Researcher: The site on cyanobacterial CheW is mostly β-strand, with greasy side chains lying among polar ones and backbone groups open to hydrogen bonding. How does a nanobody cover the first while satisfying the rest?

The target is: MTDSFEADLDSLALPDSSYFLTQVGRRRLAFPSTEIAEVMLVDRSQVLSLPFYQPSLLGVVHVQGQLVPLVTLQVLLEGASGVTREVFNAVQLNASSQLAGIALVIDQLVGNCTAEQLAQDSTIEPFNPEIVPADLWQPRRWIPLAV

The starting nanobody, numbered sequentially along its chain, is: EVQLVESGGGLVQPGGSLRLSCAASGRTFSIAIMAWFRQAPGQEREFVAGIIVSLGIPLYADSVRGRFTNSRDNSKNTLYLQMNSLRAEDTAVYYCAALLDKEGTIDWREEAFDYWGQGTLVTVSS

Structure prediction before any mutation:
Amino acid sequence: MTDSFEADLDSLALPDSSYFLTQVGRRRLAFPSTEIAEVMLVDRSQVLSLPFYQPSLLGVVHVQGQLVPLVTLQVLLEGASGVTREVFNAVQLNASSQLAGIALVIDQLVGNCTAEQLAQDSTIEPFNPEIVPADLWQPRRWIPLAV
Amino acid sequence: EVQLVESGGGLVQPGGSLRLSCAASGRTFSIAIMAWFRQAPGQEREFVAGIIVSLGIPLYADSVRGRFTNSRDNSKNTLYLQMNSLRAEDTAVYYCAALLDKEGTIDWREEAFDYWGQGTLVTVSS
């Protein structure tokens, strides 16, 4: 029986570890794990740059016949100059996310955290999807369920 | 101590499929990431795919994304790699690796992984 009142260490980590913890510039951002489809390791050479878009849109990558927009969170949150690394991390959001189908560029994966840790540690902030402008990816606006 | 045993390698034609298995045993509760690496003759070992164990979140190298899928058994001690649409360049020895839970930045480069399996050979040839 896997639902007993006595939880093992793995069960305690999983139920209480409902957030994926990342580093973005000087910030630690927590993402609800249920909104994540994949952590991507992206080679910059695979990124198709798009002229005339905001600096926070790094470009797109081609995944299984679809273009996935790459949004640089550090640019949005800190005004940074963009991504200079040749290989970098991104978090692709799933269909249950407000930003379904886009990938958010982060600096590093840190681990996981529980809702209690998030509430008690003011150095960790929950990701707010509203920081991503709705018109950042103008042709589609990456509205959920469009894909 | 963690022990990793790969299986499922073999000979397959281009366009074919194989499923690799990695059985983990020992102190598996400390594993943060289980991953597959591969090494072709004369090449450096490269990351293929992995999974963040506590969250079930996958990661994939660009060269295999869309063709390879990580999954775990309900037991959570076995990592599978479903390899579809295989190509000649996928020919390699495939290694399972485990990265232990550590505070701080998680790095999936080869040198960060603590435990390694023996490898299983995948040959894609007509």

Modeller: Every structure and binding outcome here is computed, with nothing measured at the bench. Initially, the binder's CDR2 lies over target F20 and I36 and pairs its backbone with V39, while CDR3 pairs with target L109. Binder R65 forms a salt bridge with target E38.

Researcher: Is I52Y/P58L, in the binder's CDR2, predicted to strengthen or weaken binding?

Modeller: To weaken it, so the starting design remains the current lead. Binder I52 rests against target F20, and P58 meets E38 while bonding to V39's backbone. The variant cannot be placed reliably, so crowding by the larger side chains is only a guess.

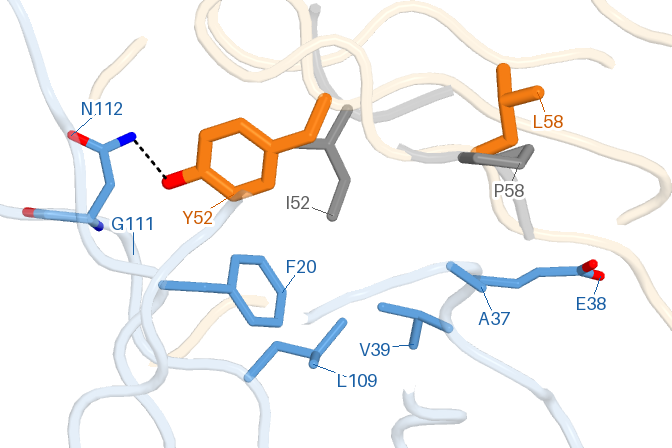
I52Y/P58L near target F20, E38 and V39, with old side chains gray, new ones orange and target residues blue. In every panel, a dashed line is a polar contact in that particular model; the text goes by what most predictions agree on, which may be fewer bonds.

Researcher: Suppose I claim that S54T, also in CDR2, binds about as well as the current lead. True or false?

Modeller: False; predicted binding is weaker. Binder S54 hydrogen-bonds to target N112. Threonine keeps the hydroxyl but adds a methyl, which may fit poorly, though no dependable pose shows this.

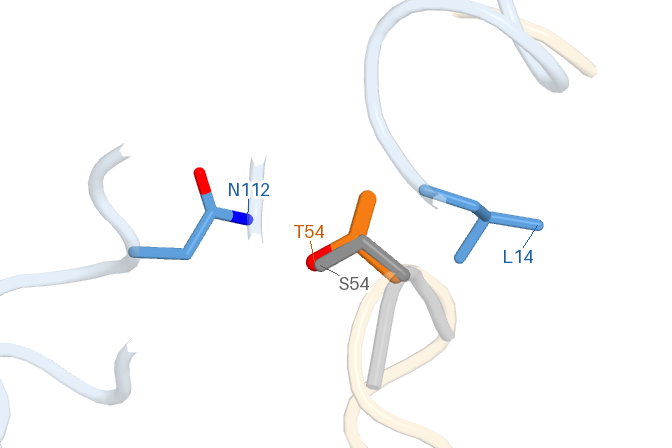
S54T laid onto the earlier pose, near target L14 and N112.

Researcher: T105F in CDR3: keep or toss?

Modeller: Keep; predicted binding improves. Binder T105 hydrogen-bonds to target Q108, whereas phenylalanine simply lies against it. The broad ring apparently outweighs both that lost bond and binder W108's lost contacts with target V39 and N89.

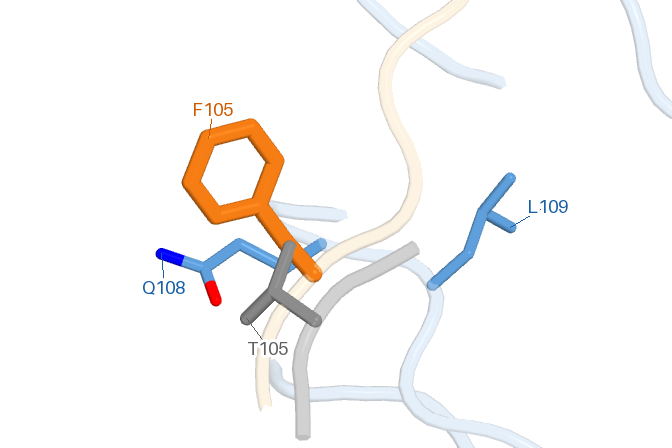
T105F beside target Q108 and L109.

Researcher: Does I57L/F105I do anything to binding?

Modeller: Yes, it is predicted to weaken it greatly. Binder I57 nestles among target F20, I36 and E38, and F105 covers Q108. Both positions stay hydrophobic, suggesting that shape matters, but there is no trustworthy pose to examine.

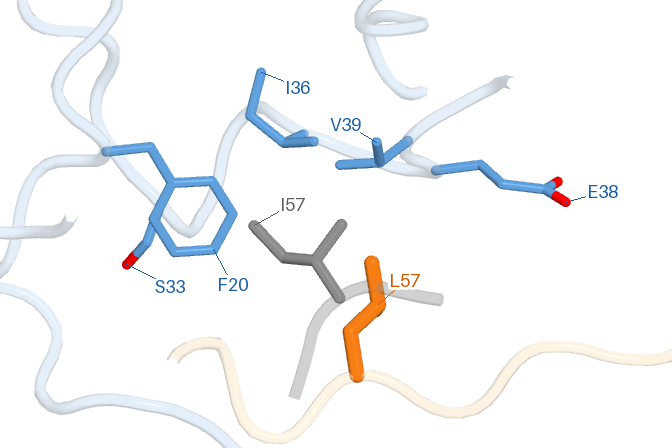
I57L among target F20, S33, I36 and E38.

Researcher: Should S54D/I106L strengthen or weaken binding?

Modeller: It is predicted to strengthen it, and both replacements join the current lead. Binder D54 retains the hydrogen bond to target N112. L106 keeps the backbone bond to target L109 and extends its side-chain contact to V110 and G111. Leucine may fill that surface better, but either replacement could be responsible.

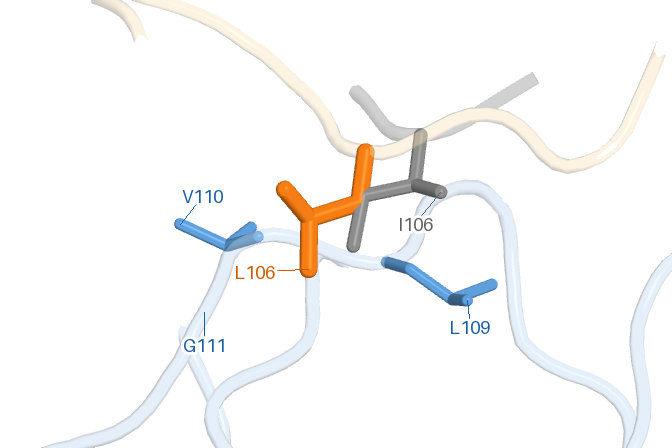
I106L beside target L109, V110 and G111.

Researcher: True or false: F105L/L106V binds about as well as the current lead.

Modeller: False; modelled binding is far weaker. Binder F105 now spans target Q23, Q108 and V110, while leucine only grazes Q108 and L109. V106 loses the backbone bond to L109, and the nanobody shifts. Shrinking both side chains probably loosens CDR3's hold.

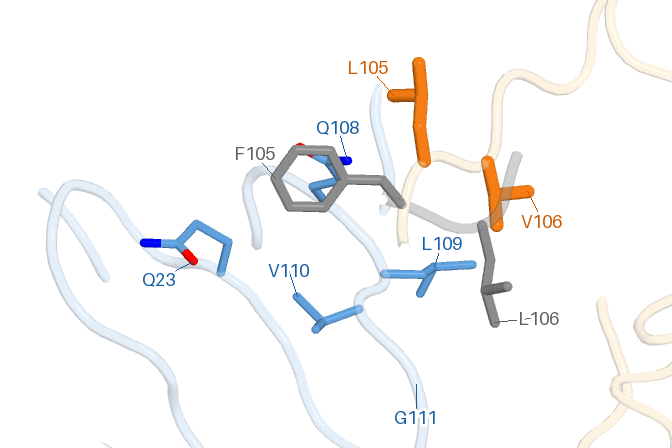
F105L/L106V near target Q23, Q108, L109 and V110.

Researcher: Do we keep or toss L55I/W108F?

Modeller: Toss; predicted binding worsens. Binder L55 touches target Y19, F20, S33 and N112, and isoleucine trades Y19 for S17. In CDR3, phenylalanine stays on target L41 and reaches L109, but loses V87 and tryptophan's hydrogen bond to N89. Binder F105 also leaves Q23, so several losses could contribute.

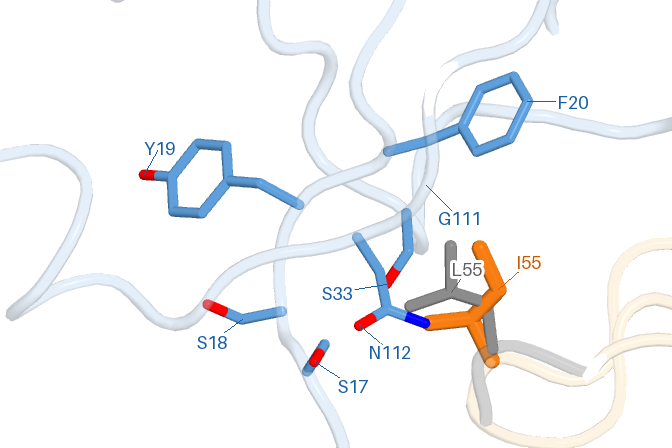
L55I near target S17, Y19, F20 and N112.

Researcher: Does D54T/L55M make any difference?

Modeller: Yes, expected binding falls sharply. Binder T54 merely brushes target N112, where aspartate makes a hydrogen bond, and M55 misses Y19. The pose moves and binder F105 loses Q23. Threonine's poor showing alone makes it a suspect, without clearing methionine.

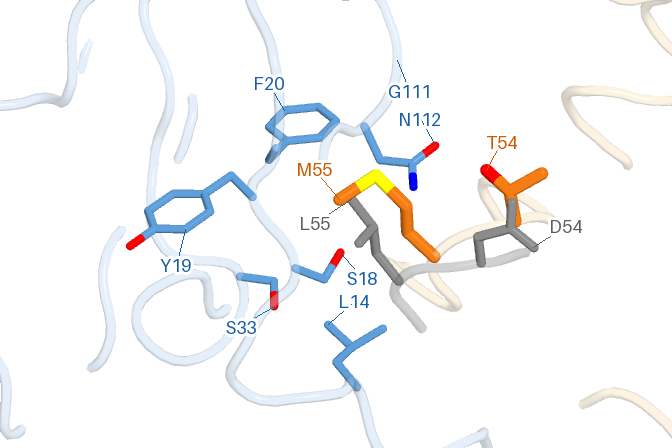
D54T/L55M near target Y19, F20, S33 and N112.

Researcher: Which way does I52F/P58E move binding?

Modeller: Toward much weaker, by prediction, with no reliable placement. Binder position 52 gains bulk beside target F20, while position 58 swaps a rigid proline for an acid next to target E38. Crowding and charge repulsion are plausible but unconfirmed.

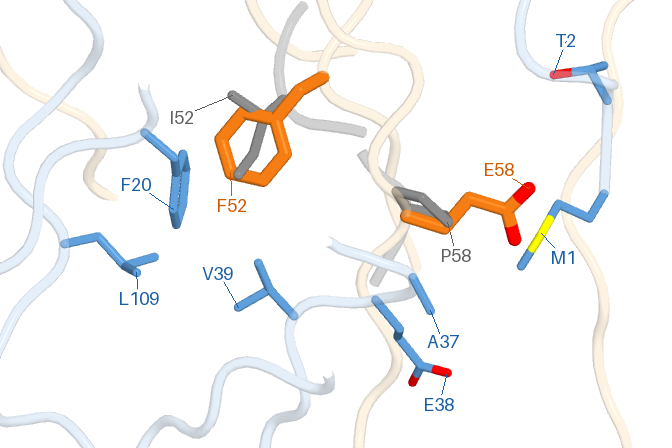
I52F/P58E near target F20, E38 and V39.

Researcher: My claim is that D54L/I57M binds on a par with the current lead. Does it hold?

Modeller: No; predicted binding is far worse. Leucine's side chain cannot reproduce binder D54's hydrogen bond to target N112, and flexible methionine may fit less snugly than I57 between target F20 and I36. The pose is too uncertain to tell.

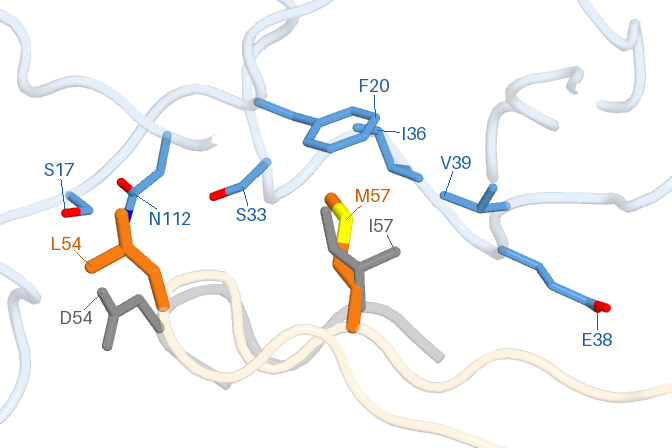
D54L/I57M laid onto the earlier pose, near target F20, I36 and N112.

Researcher: L55E/L106I: keep or toss?

Modeller: Toss; computed binding drops steeply. Binder E55 gains a hydrogen bond to target N112 but abandons Y19, F20 and S33. I106 hardly reaches target L109 and lacks the backbone bond, and binder F105 loses Q23. One new polar bond seems poor payment for so much packing.

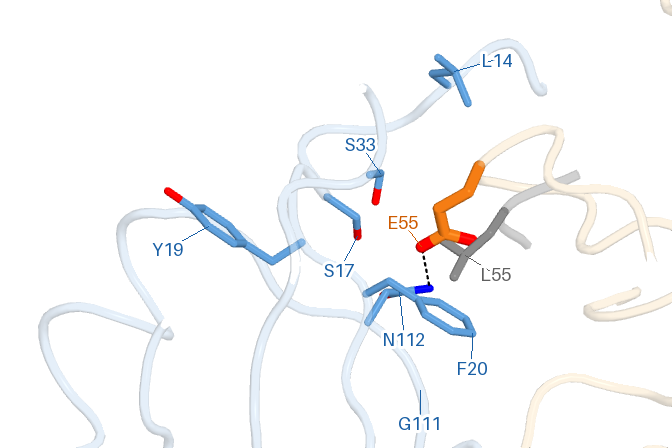
L55E near target Y19, F20, S33 and N112.

Researcher: Does L55D/F105Y affect binding at all?

Modeller: Yes, it weakens it in the prediction. Of leucine's partners, binder D55 retains only target S33, while Y105 holds Q108 and V110 but loses Q23. A short acid probably covers the aromatic patch badly, although tyrosine may share the blame.

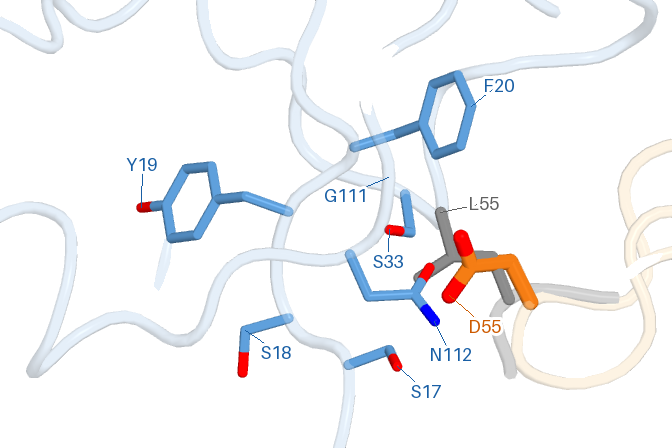
L55D near target Y19, F20 and S33.

Researcher: Is P58M/F105L expected to help or hurt?

Modeller: To hurt binding badly. The step removes the binder's proline at the backbone bond to target V39, along with the ring covering Q23, Q108 and V110. No credible pose emerges, so contacts cannot explain the loss.

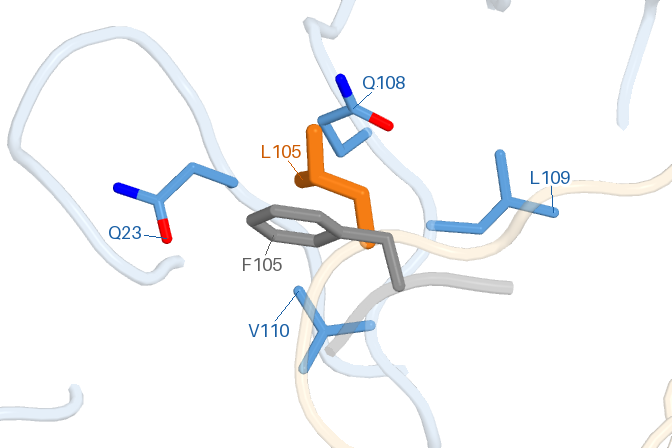
F105L laid onto the earlier pose, near target Q23, Q108 and V110.

Researcher: True or false: D101E/W108T, both in CDR3, leaves binding about the same.

Modeller: False; it is predicted to bind better and becomes the current lead. Binder position 101 has no steady target contact either way. T108 keeps target L41 but gives up V87 and N89. Meanwhile, new backbone hydrogen bonds join binder Y60 to target V39 and L41, and binder D62 to L41. Removing tryptophan's bulk may let the backbones close up, though neither replacement is tested alone.

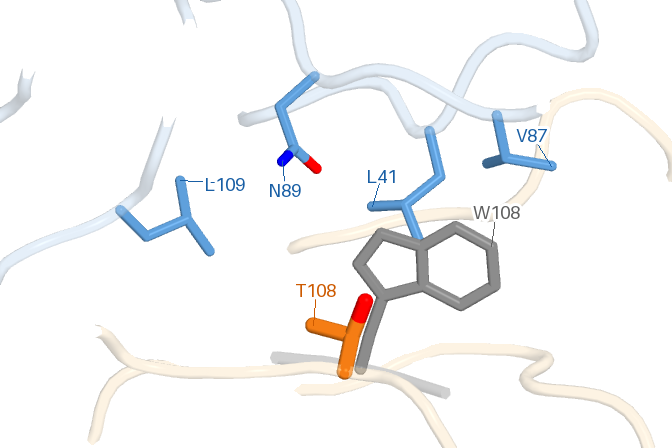
W108T near target L41, V87 and N89.

Researcher: Is P58V/L106M one to keep or toss?

Modeller: Toss; predicted binding is much poorer. Binder P58 sits against target A37 and E38, and L106 against L109 and V110. Both make backbone bonds that the new side chains might disturb, but the variant's placement is unreliable.

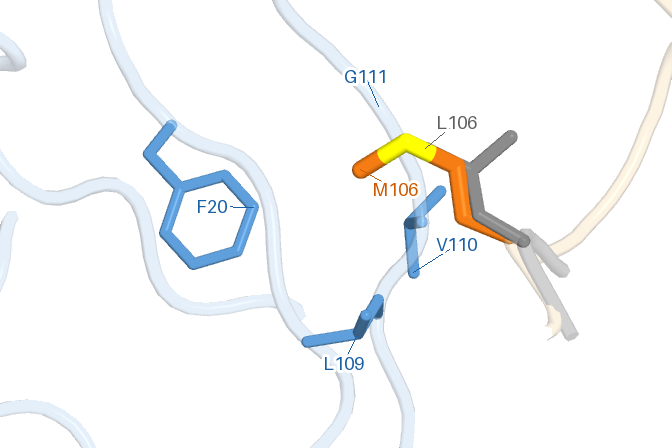
L106M laid onto the earlier pose, near target L109, V110 and G111.

Researcher: Does I57V/G104N change anything for binding?

Modeller: Yes, modelled binding weakens. The shorter binder V57 loses target F20 and S33 while picking up V39. In CDR3, position 104 goes from skimming target V110 to skimming Q108. The nanobody shifts and gains contacts elsewhere, but binder Y60 loses both backbone bonds, which may be the greater cost.

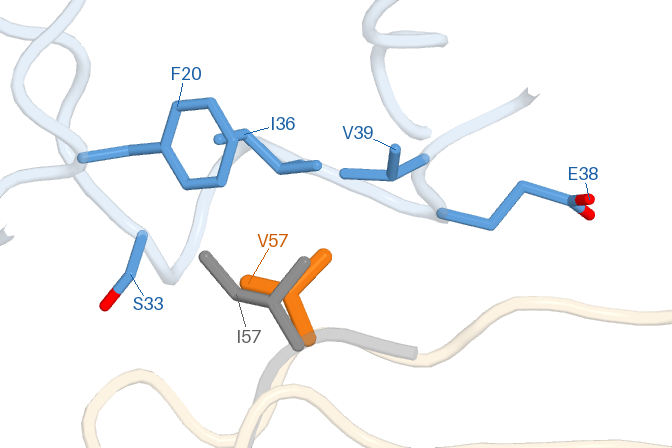
I57V among target F20, S33, I36 and V39.

Researcher: Does L106F/T108S strengthen or weaken predicted binding?

Modeller: It weakens it greatly. Binder F106 preserves leucine's contacts and adds target G111, but S108 scarcely reaches target L41, and binder D62 loses its backbone bond there. Threonine's methyl may support that region, or phenylalanine may be too bulky; the contacts do not settle it.

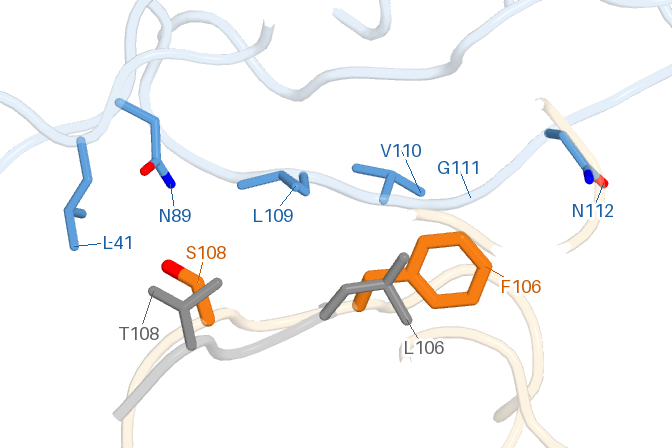
L106F/T108S near target L41, L109, V110 and G111.

Researcher: Which design comes out best overall?

Modeller: The one carrying S54D/D101E/T105F/I106L/W108T, with a confidently modelled interface and far better predicted binding than the start.

Its sequence is: EVQLVESGGGLVQPGGSLRLSCAASGRTFSIAIMAWFRQAPGQEREFVAGIIVDLGIPLYADSVRGRFTNSRDNSKNTLYLQMNSLRAEDTAVYYCAALLEKEGFLDTREEAFDYWGQGTLVTVSS

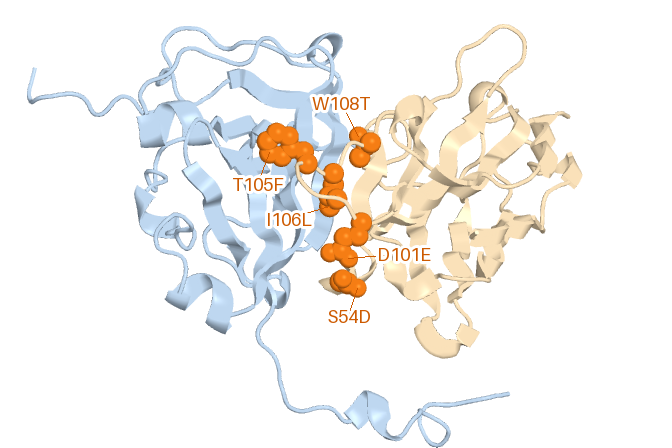
The final complex, with the target pale blue, the binder pale orange and side chains that differ from the start as orange spheres.

Researcher: So what does this target want from a binder?

Modeller: The predictions favor backbone pairing in two places: binder P58, Y60 and D62 along target V39 and L41, and binder L106 against target L109. Around that, they favor fitted hydrophobic side chains, with binder I52, L55 and I57 over target F20, a phenylalanine at 105 across Q23, Q108 and V110, and leucine at 106. A compact threonine at 108 appears to suit target L41. Binder R65 supplies a positive charge for target E38, and aspartate or serine at 54 can hydrogen-bond to N112.

They disfavor threonine at binder position 54, and variants that put aromatics at 52 or acids at 55, replace P58, reshape I57 or remove the ring at 105. Apart from S54T, those warnings come from paired replacements, so each is provisional.